User: What surface of the target does this nanobody cover? The target is a bacterial two-component response regulator, or perhaps one domain of it.
Target sequence: MKILFIEDHPLKQAQINKFVVENFSDCQIESKNSYISGLKELIKNHSNYDVLLLDISMPNYDISSEDSGGDWMPLAGKNILKEMYLRDIPTKAIVVTMHGSFDDGTKITELDSELKKEFSDNYIGYVFYSQLNEDWKDKICQLLKTFEK
Starting binder sequence: QVQLVESGGGLVQAGGSLRLSCAASGRTSSLYAMGWFRQAQGKEREFVATIDLYDGSTYYTNSVKGRFTISRDDATNTVYLQMNSLKPEDTAIYYCAALVAKITGGWDNQEYYAYWGQGTQVTVSS

The two are predicted to dock like this:
């Protein structure tokens, strides 16, 4: 199973990656840390991946010691799904979020309903991630099992 | 589960050499890269070097370039840090760490590393 993970939060990314490789044999993960780097990877190489793990909010560009990452994009994950739809990219997507609501006031339950309606060919569902509990572990395993070979 | 065990630390005179080893055990097929961080007393933990286990690419912090060499032995799942021309400023606890995913940058950001060893002390005397 080959996974693309578009996520800017280093600790969240590392914890989820650790859990996934420990629970799915023969799993390979590539992580991208911004909207632009994630979108470029999808456009170029989407056929290399079985499933996309996708955060909703992220910076426009990668953050480094020399770059602030540009504008914060509170709905970057929705924009990635929109670009996938417009480009006929068939990759299945699971949203992994730390937030029940976003900077524009949208709630995750409203966003989930919208994504299921507008991007039904790509969007599978979401996982609510928290460092305070382990509920996300069962949910991510449930959603990823359909891609286990 | 992966376990990382460091060895080869000790006391050495300035200008001397040491070789650190990090042996990985468990589900080592999940590892993408292995590397070294160090923490001097009273300082934050800092990046030293990392090696990509697939293509062999190496990355170093500037203060160790030309003096330290990271290498691997695929047969034993072991990564080495050859430390030459040691200085008192190299005195620290050296930690082995591992990545489980390919990342595009941030090799020097400890928060991306999923597994950590317990550390080995290196002391460089003047």
């Amino acid at each position: 199973m080959k996974i693309l993970f578009i996520e800017d939060h280093p600790l969240k990314q590392a914890q989820i990656n650790k859990f996934v490789v420990e629970n799915f044999s023969d799993c390979q993960i590539e992580s991208k840390n911004s909207y632009i780097s994630g979108l470029k990877e999808l456009i170029k190489n989407h056929s290399n991946y079985d499933v996309l793990l996708l955060d909703i909010s992220m910076p426009n560009y990668d953050i480094s010691s020399e770059d602030s990452g540009g504008d914060w994009m509170p709905l970057a994950g929705k924009n990635i799904l929109k670009e996938m739809y417009l480009r006929d990219i068939p990759t299945k997507a699971i949203v992994v979020t730390m937030h029940g609501s976003f900077d524009d006031g949208t709630k995750i339950t409203e966003l989930d309903s919208e994504l299921k309606k507008e991007f039904s060919d790509n969007y599978i569902g979401y996982v609510f991630y928290s460092q305070l509990n382990e509920d996300w572990k069962d949910k991510i395993c449930q959603l990823l099992k359909t891609f286990e070979k | 589960q992966v376990q990382l065990v460091e060895s080869g630390g000790g006391l050495v005179q300035a200008g001397g050499s040491l070789r650190l080893s990090c042996a990985a055990s468990g589900r080592t097929s999940s590892l993408y890269a292995m590397g070294w961080f160090r923490q001097a007393q009273g300082k934050e933990r800092e990046f030293v070097a990392t090696i990509d286990l697939y293509d062999g690419s190496t990355y170093y912090t500037n203060s160790v370039k030309g003096r330290f060499t990271i290498s691997r032995d695929d047969a034993t799942n072991t990564v080495y840090l050859q430390m030459n021309s040691l200085k008192p400023e190299d005195t620290a606890i050296y930690y082995c760490a591992a990545l489980v995913a390919k990342i595009t940058g941030g090799w020097d950001n400890q928060e991306y590393y999923a597994y950590w060893g317990q550390g080995t002390q290196v002391t460089v005397s003047s």

Expert: It covers one face of a helix, the strand that follows, and the loop just beyond. On the target, the helix offers Pro10, Leu11, Gln13, Asn17, Lys18, Val21 and Glu22; the strand offers Ile29, Glu30, Ser31 and Lys32; the loop offers Asn33. The surface is mixed: greasy patches lie between charged and polar groups. Most of the binder's contacts come from CDR3, with Arg27 and Ser30 of CDR1 reaching the end of the helix. Numbers run sequentially along each chain. Everything here, structures and outcomes alike, is computed from a model's view of the interface; nothing has been measured.

User: Take Asn109Trp first. What does the asparagine do, and what does a large aromatic ring change?

Expert: Binder Asn109, in CDR3, only grazes target Pro10. Computed binding goes down with the tryptophan, so the parent sequence stays as it is. Yet Trp109 does pack against Pro10, and binder Glu111 now touches that proline too. The added contacts don't explain the loss; the bulk of the ring may carry a cost they don't show.

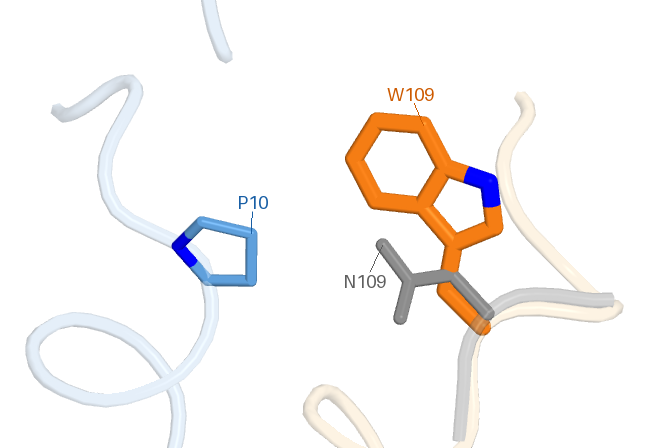
Asn109Trp near target Pro10, with the old side chain in gray, the new one in orange and the target in blue. Each close-up shows one of several predicted models, with close polar atoms joined by dashes; only those that persist from model to model count as bonds in the text.

User: Next is Lys102Gln + Tyr115Phe. What is at stake in each half?

Expert: Binder Lys102 pairs backbone to backbone with target Ile29 and Ser31, while its side chain lies against Glu30. Binder Tyr115 packs on target Lys18 and Glu22 and hydrogen-bonds to Glu22. The double mutant is predicted to be severely damaging, and the model no longer places the binder with confidence. The parent is unchanged. The pair removes a positive charge near Glu30 and a hydroxyl near Glu22, which may both matter, but the two effects can't be separated.

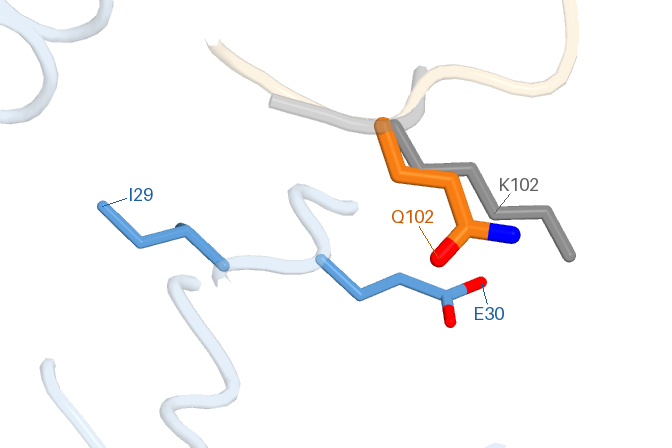
Lys102Gln from the double mutant, laid onto the earlier design's pose, with target Ile29 and Glu30.

User: What about Gly105Thr, which gives a side chain to a residue that has none?

Expert: Binder Gly105, in CDR3, makes only slight contact with target Asn33. This substitution is predicted to be advantageous, and Thr105 is carried into the parent sequence. The threonine's side chain hydrogen-bonds to target Asn33 and Asp62 and packs on Asp62, while its backbone also bonds to Asn33. Binder Ala101 loses its contact with target Asn17. A small hydroxyl-bearing side chain probably suits this polar corner.

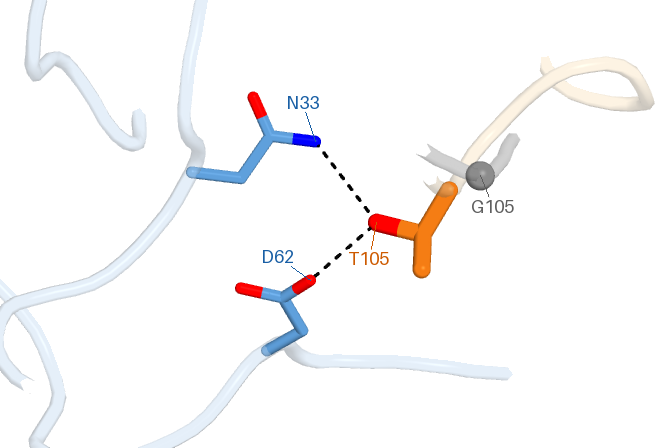
Gly105Thr beside target Asn33 and Asp62.

User: With Thr105 in place, consider Ile103Val + Thr104Val. Both are modest changes in size. Do they matter?

Expert: Neither old residue does much by contact: binder Ile103 lightly touches target Gln13 and Ser31, and binder Thr104 brushes Lys32. Even so, computed binding falls steeply and the predicted placement becomes unreliable, so the parent keeps Ile103 and Thr104. Such light contacts don't account for so large a drop. Losing the polar hydroxyl at 104 may contribute, but the pair leaves that open.

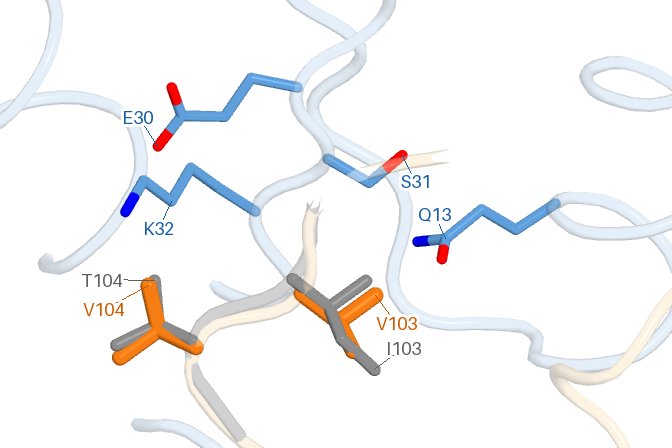
Ile103Val + Thr104Val near target Gln13, Glu30, Ser31 and Lys32.

User: Tyr112Phe removes a single hydroxyl. What was that group doing?

Expert: Binder Tyr112, in CDR3, packs on target Pro10, Gln13 and Asn33, and also hydrogen-bonds to Asn33. The phenylalanine is predicted to be harmful, and the parent retains tyrosine. Phe112 keeps all three packing contacts but loses the hydrogen bond, so the hydroxyl itself likely earns its place against the polar asparagine.

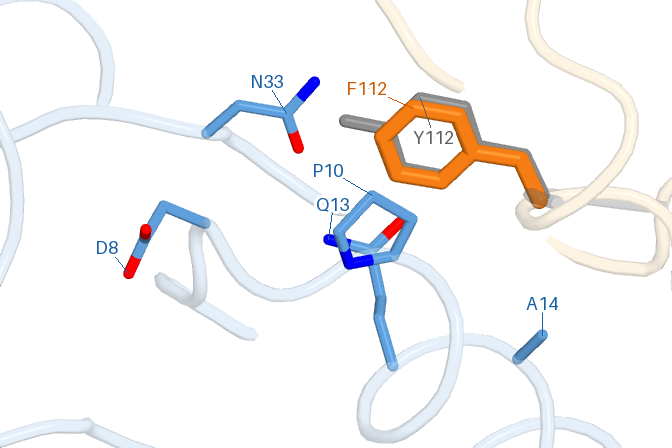
Tyr112Phe among target Asp8, Pro10, Gln13, Ala14 and Asn33.

User: And Tyr112Arg + Tyr115Val, which replaces both tyrosines at once?

Expert: Tyr112 has the role just described, and binder Tyr115 packs on target Lys18 and hydrogen-bonds to Glu22. Together these substitutions are predicted to be highly damaging, with no trustworthy arrangement of the two chains, and the parent stands. Two aromatic rings and their hydroxyls vanish together, a plausible cause, though the blame can't be divided between the positions.

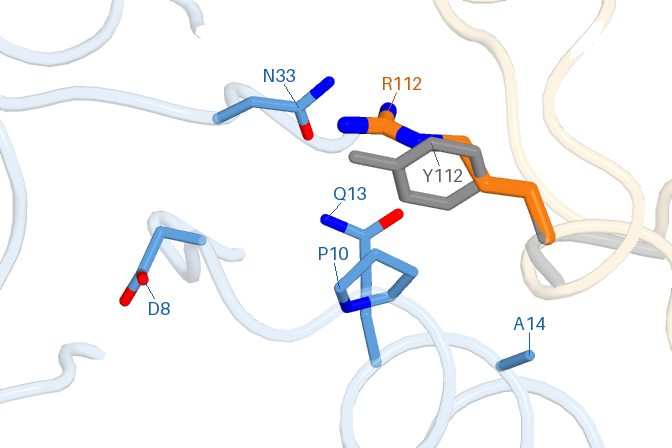
Tyr112Arg from the double mutant, laid onto the earlier design's pose, near target Asp8, Pro10, Gln13, Ala14 and Asn33.

User: Ala114 sits against the helix. What happens with Ala114His?

Expert: Binder Ala114, in CDR3, packs its small methyl group on target Lys18. Computed binding drops sharply with histidine, the model loses its confident placement, and alanine remains in the parent sequence. Histidine is much larger and more polar, so the likeliest problem is a lack of room.

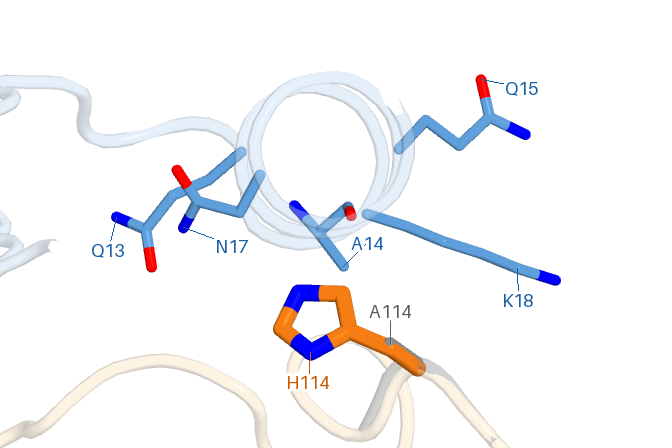
Ala114His, laid onto the earlier design's pose, near target Gln13, Ala14, Gln15, Asn17 and Lys18.

User: Now Ile103Gln + Thr105His. Could two polar side chains use this region of the target?

Expert: In the parent, Ile103 only skims target Gln13 and Ser31, while Thr105 bonds to Asn33 and Asp62. The double mutant is predicted to be harmful, and the parent does not change. Gln103 gains a hydrogen bond to target Gln13, and binder Gln1 now packs on Glu22. His105 keeps its bond to Asp62 but loses those to Asn33, which may outweigh the gains; the pairing prevents a firmer verdict.

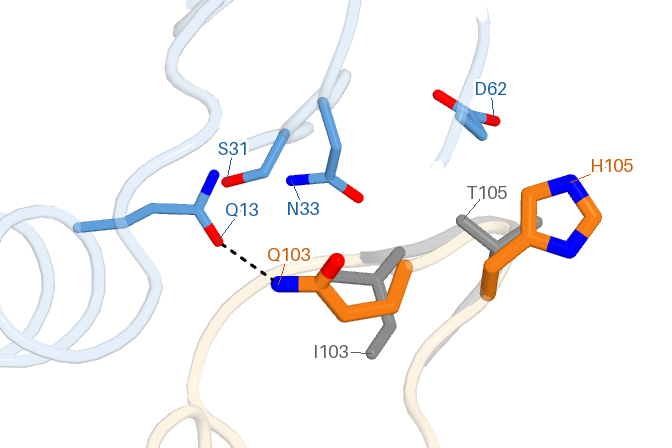
Ile103Gln + Thr105His near target Gln13, Ser31, Asn33 and Asp62.

User: Ser30Trp + Ile103Pro changes CDR1 and CDR3 together. What do those residues contribute?

Expert: Binder Ser30 packs on target Val21, and Ile103 makes its usual faint contact with Gln13 and Ser31. Computed binding goes down heavily, no dependable pose emerges, and the parent is kept. Tryptophan is far bulkier than serine and proline restricts the backbone, so either could disturb the fit; this mutant can't say which does.

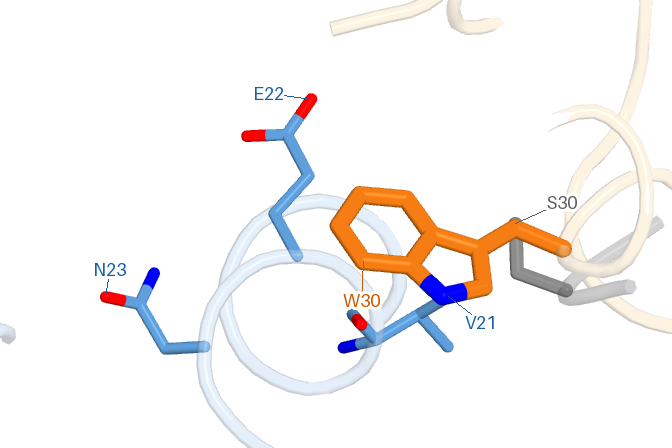
Ser30Trp from the double mutant, near target Val21, Glu22 and Asn23.

User: Back to position 114, with Ala114Val. It is a smaller step than histidine. How does it fare?

Expert: Ala114 still rests on target Lys18 alone. Valine is predicted to be helpful, and Val114 joins Thr105 in the parent sequence. It packs on both Ala14 and Lys18 of the target, and binder Ala101 regains Asn17. In exchange, Thr105 loses its backbone bond to Asn33 and its bond to Asp62. A little extra greasy surface against the helix probably pays for that.

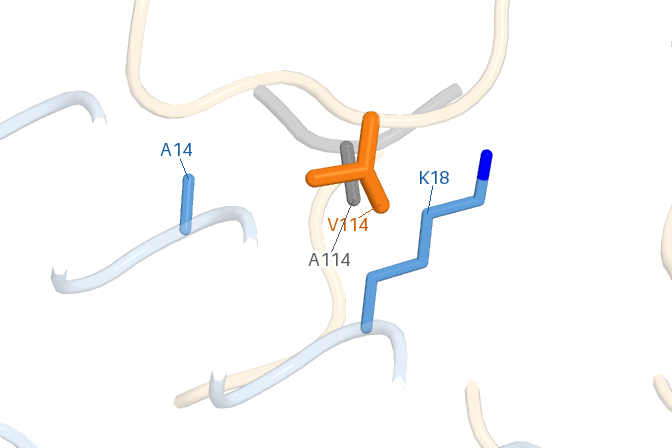
Ala114Val against target Ala14 and Lys18.

User: On that parent, what does Thr104Asp + Trp107Leu do?

Expert: Binder Thr104 lightly touches target Lys32 and Asp62, and binder Trp107 has no steady contact with the target. Computed binding goes up, and both substitutions enter the parent. Asp104 forms a salt bridge with target Lys32, despite sitting near the like-charged Glu30. Leu107 still makes no steady contact, while Thr105 recovers its backbone bond to Asn33 and its bond to Asp62. The new charge pairing is a reasonable explanation, but leucine's share is unknown.

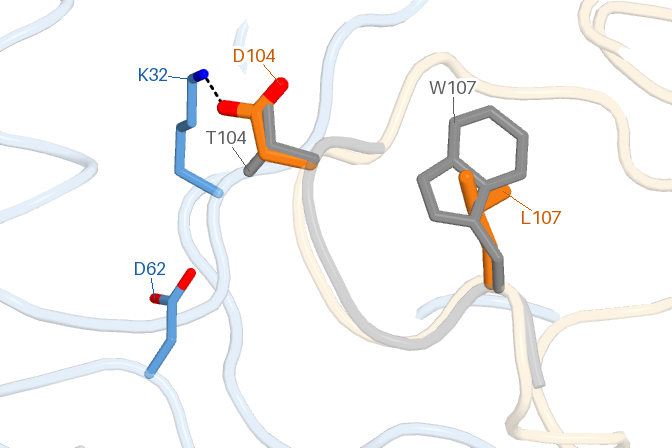
Thr104Asp + Trp107Leu near target Lys32 and Asp62.

User: How about Tyr112Glu, which puts an acid where the tyrosine was?

Expert: Tyr112 packs on target Pro10 and Gln13 and hydrogen-bonds to Asn33. The glutamate is predicted to be gravely damaging: the model can't settle on a convincing complex, and the parent keeps its tyrosine. A charged chain lacks the aromatic surface that lies on the proline, which likely matters here.

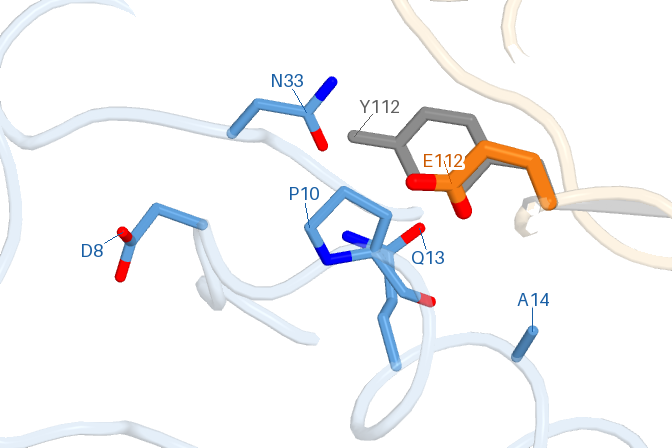
Tyr112Glu, laid onto the earlier design's pose, near target Asp8, Pro10, Gln13, Ala14 and Asn33.

User: In CDR1, Arg27Leu would remove a positive charge. What does the arginine hold?

Expert: Its side chain hydrogen-bonds to the target's backbone at Val21, Glu22 and Phe24. Even so, the substitution is predicted to be tolerated, with computed binding about level, and the parent retains arginine. Leu27 only brushes Val21 and Glu22, while Thr105 gains a bond to target Asn33. Arginine's bonds seem to add little overall, perhaps because they lie at the edge of the interface.

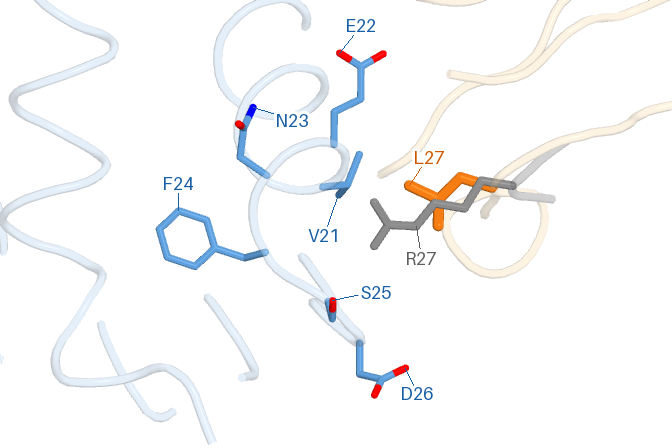
Arg27Leu near target Val21, Glu22, Asn23, Phe24, Ser25 and Asp26.

User: Val114Leu adds one more carbon at the helix. Is there room?

Expert: Val114 packs on target Ala14 and Lys18. Leucine sends computed binding down by a wide margin, so valine stays in the parent. Leu114 touches those same residues and Gln15 as well, so the contact list doesn't explain the fall. As with histidine, the side chain may simply be too large for the space.

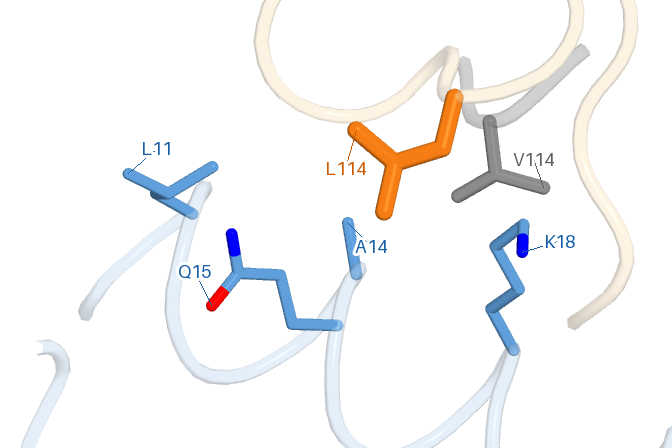
Val114Leu near target Leu11, Ala14, Gln15 and Lys18.

User: And Arg27Pro, a stiffer replacement at the CDR1 site?

Expert: The arginine's bonds to the target backbone at Val21, Glu22 and Phe24 are again what is at stake. Proline is predicted to be harmless, with no real change either way, and the parent remains the same. Pro27 makes no steady contact with the target, and Thr105 again gains a bond to Asn33. This fits the leucine result: the interface appears not to depend on this side chain.

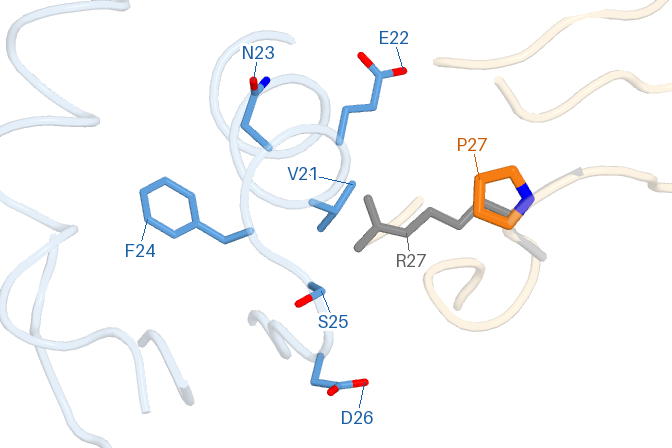
Arg27Pro near target Val21, Glu22, Asn23, Phe24, Ser25 and Asp26.

User: Asp104Glu keeps the charge but lengthens the chain. Does the length matter?

Expert: Asp104 forms a salt bridge with target Lys32 and lies close to the like-charged Glu30. Computed binding holds steady with glutamate, and the parent keeps aspartate. Glu104 preserves the salt bridge and is no longer noted as close to Glu30. The shared negative charge probably matters more than the chain length.

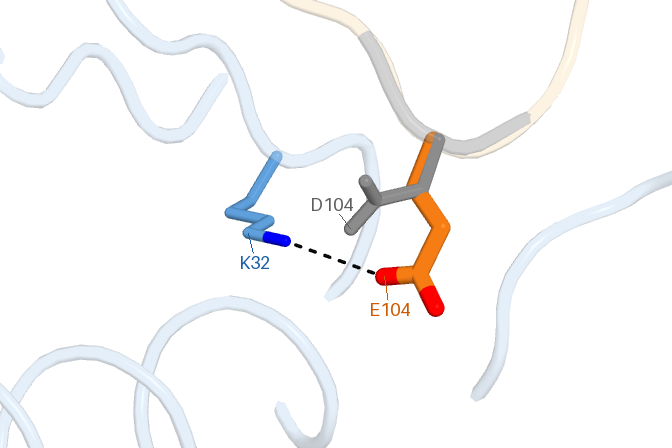
Asp104Glu beside target Lys32.

User: Which design comes out best overall?

Expert: The parent carrying Thr104Asp, Gly105Thr, Trp107Leu and Ala114Val. Its computed binding is far better than the starting design's, and its interface is confidently modelled.
Best design: QVQLVESGGGLVQAGGSLRLSCAASGRTSSLYAMGWFRQAQGKEREFVATIDLYDGSTYYTNSVKGRFTISRDDATNTVYLQMNSLKPEDTAIYYCAALVAKIDTGLDNQEYYVYWGQGTQVTVSS

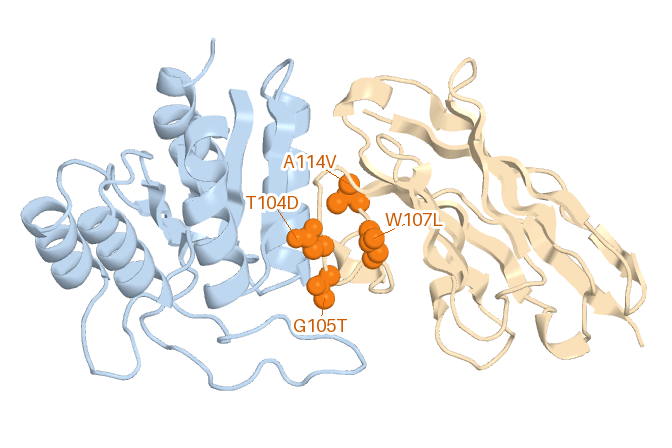
The whole final complex, with the target in pale blue, the binder in pale orange and the side chains that differ from the start as orange spheres.

User: So what does this target want from a binder?

Expert: The predictions favor a CDR3 that matches the helix, strand and loop with a different side chain for each. At 112, keep tyrosine: its ring lies on target Pro10 and Gln13, its hydroxyl reaches Asn33, and both phenylalanine and glutamate are predicted to cost binding. At 114, facing Ala14 and Lys18, use a compact greasy residue; valine is favored over alanine, while leucine and histidine are to be avoided. At 105, threonine suits Asn33 and Asp62 better than glycine.

At 104, an acid can pair with target Lys32, and aspartate and glutamate score alike, though aspartate's gain arrived together with Leu107. Keep Lys102, Tyr115, Ile103 and Ser30 as cautious defaults, since each was changed only in combination. Avoid tryptophan at 109, even though it finds Pro10. Position 27 looks free to vary: leucine and proline are both predicted to match arginine there.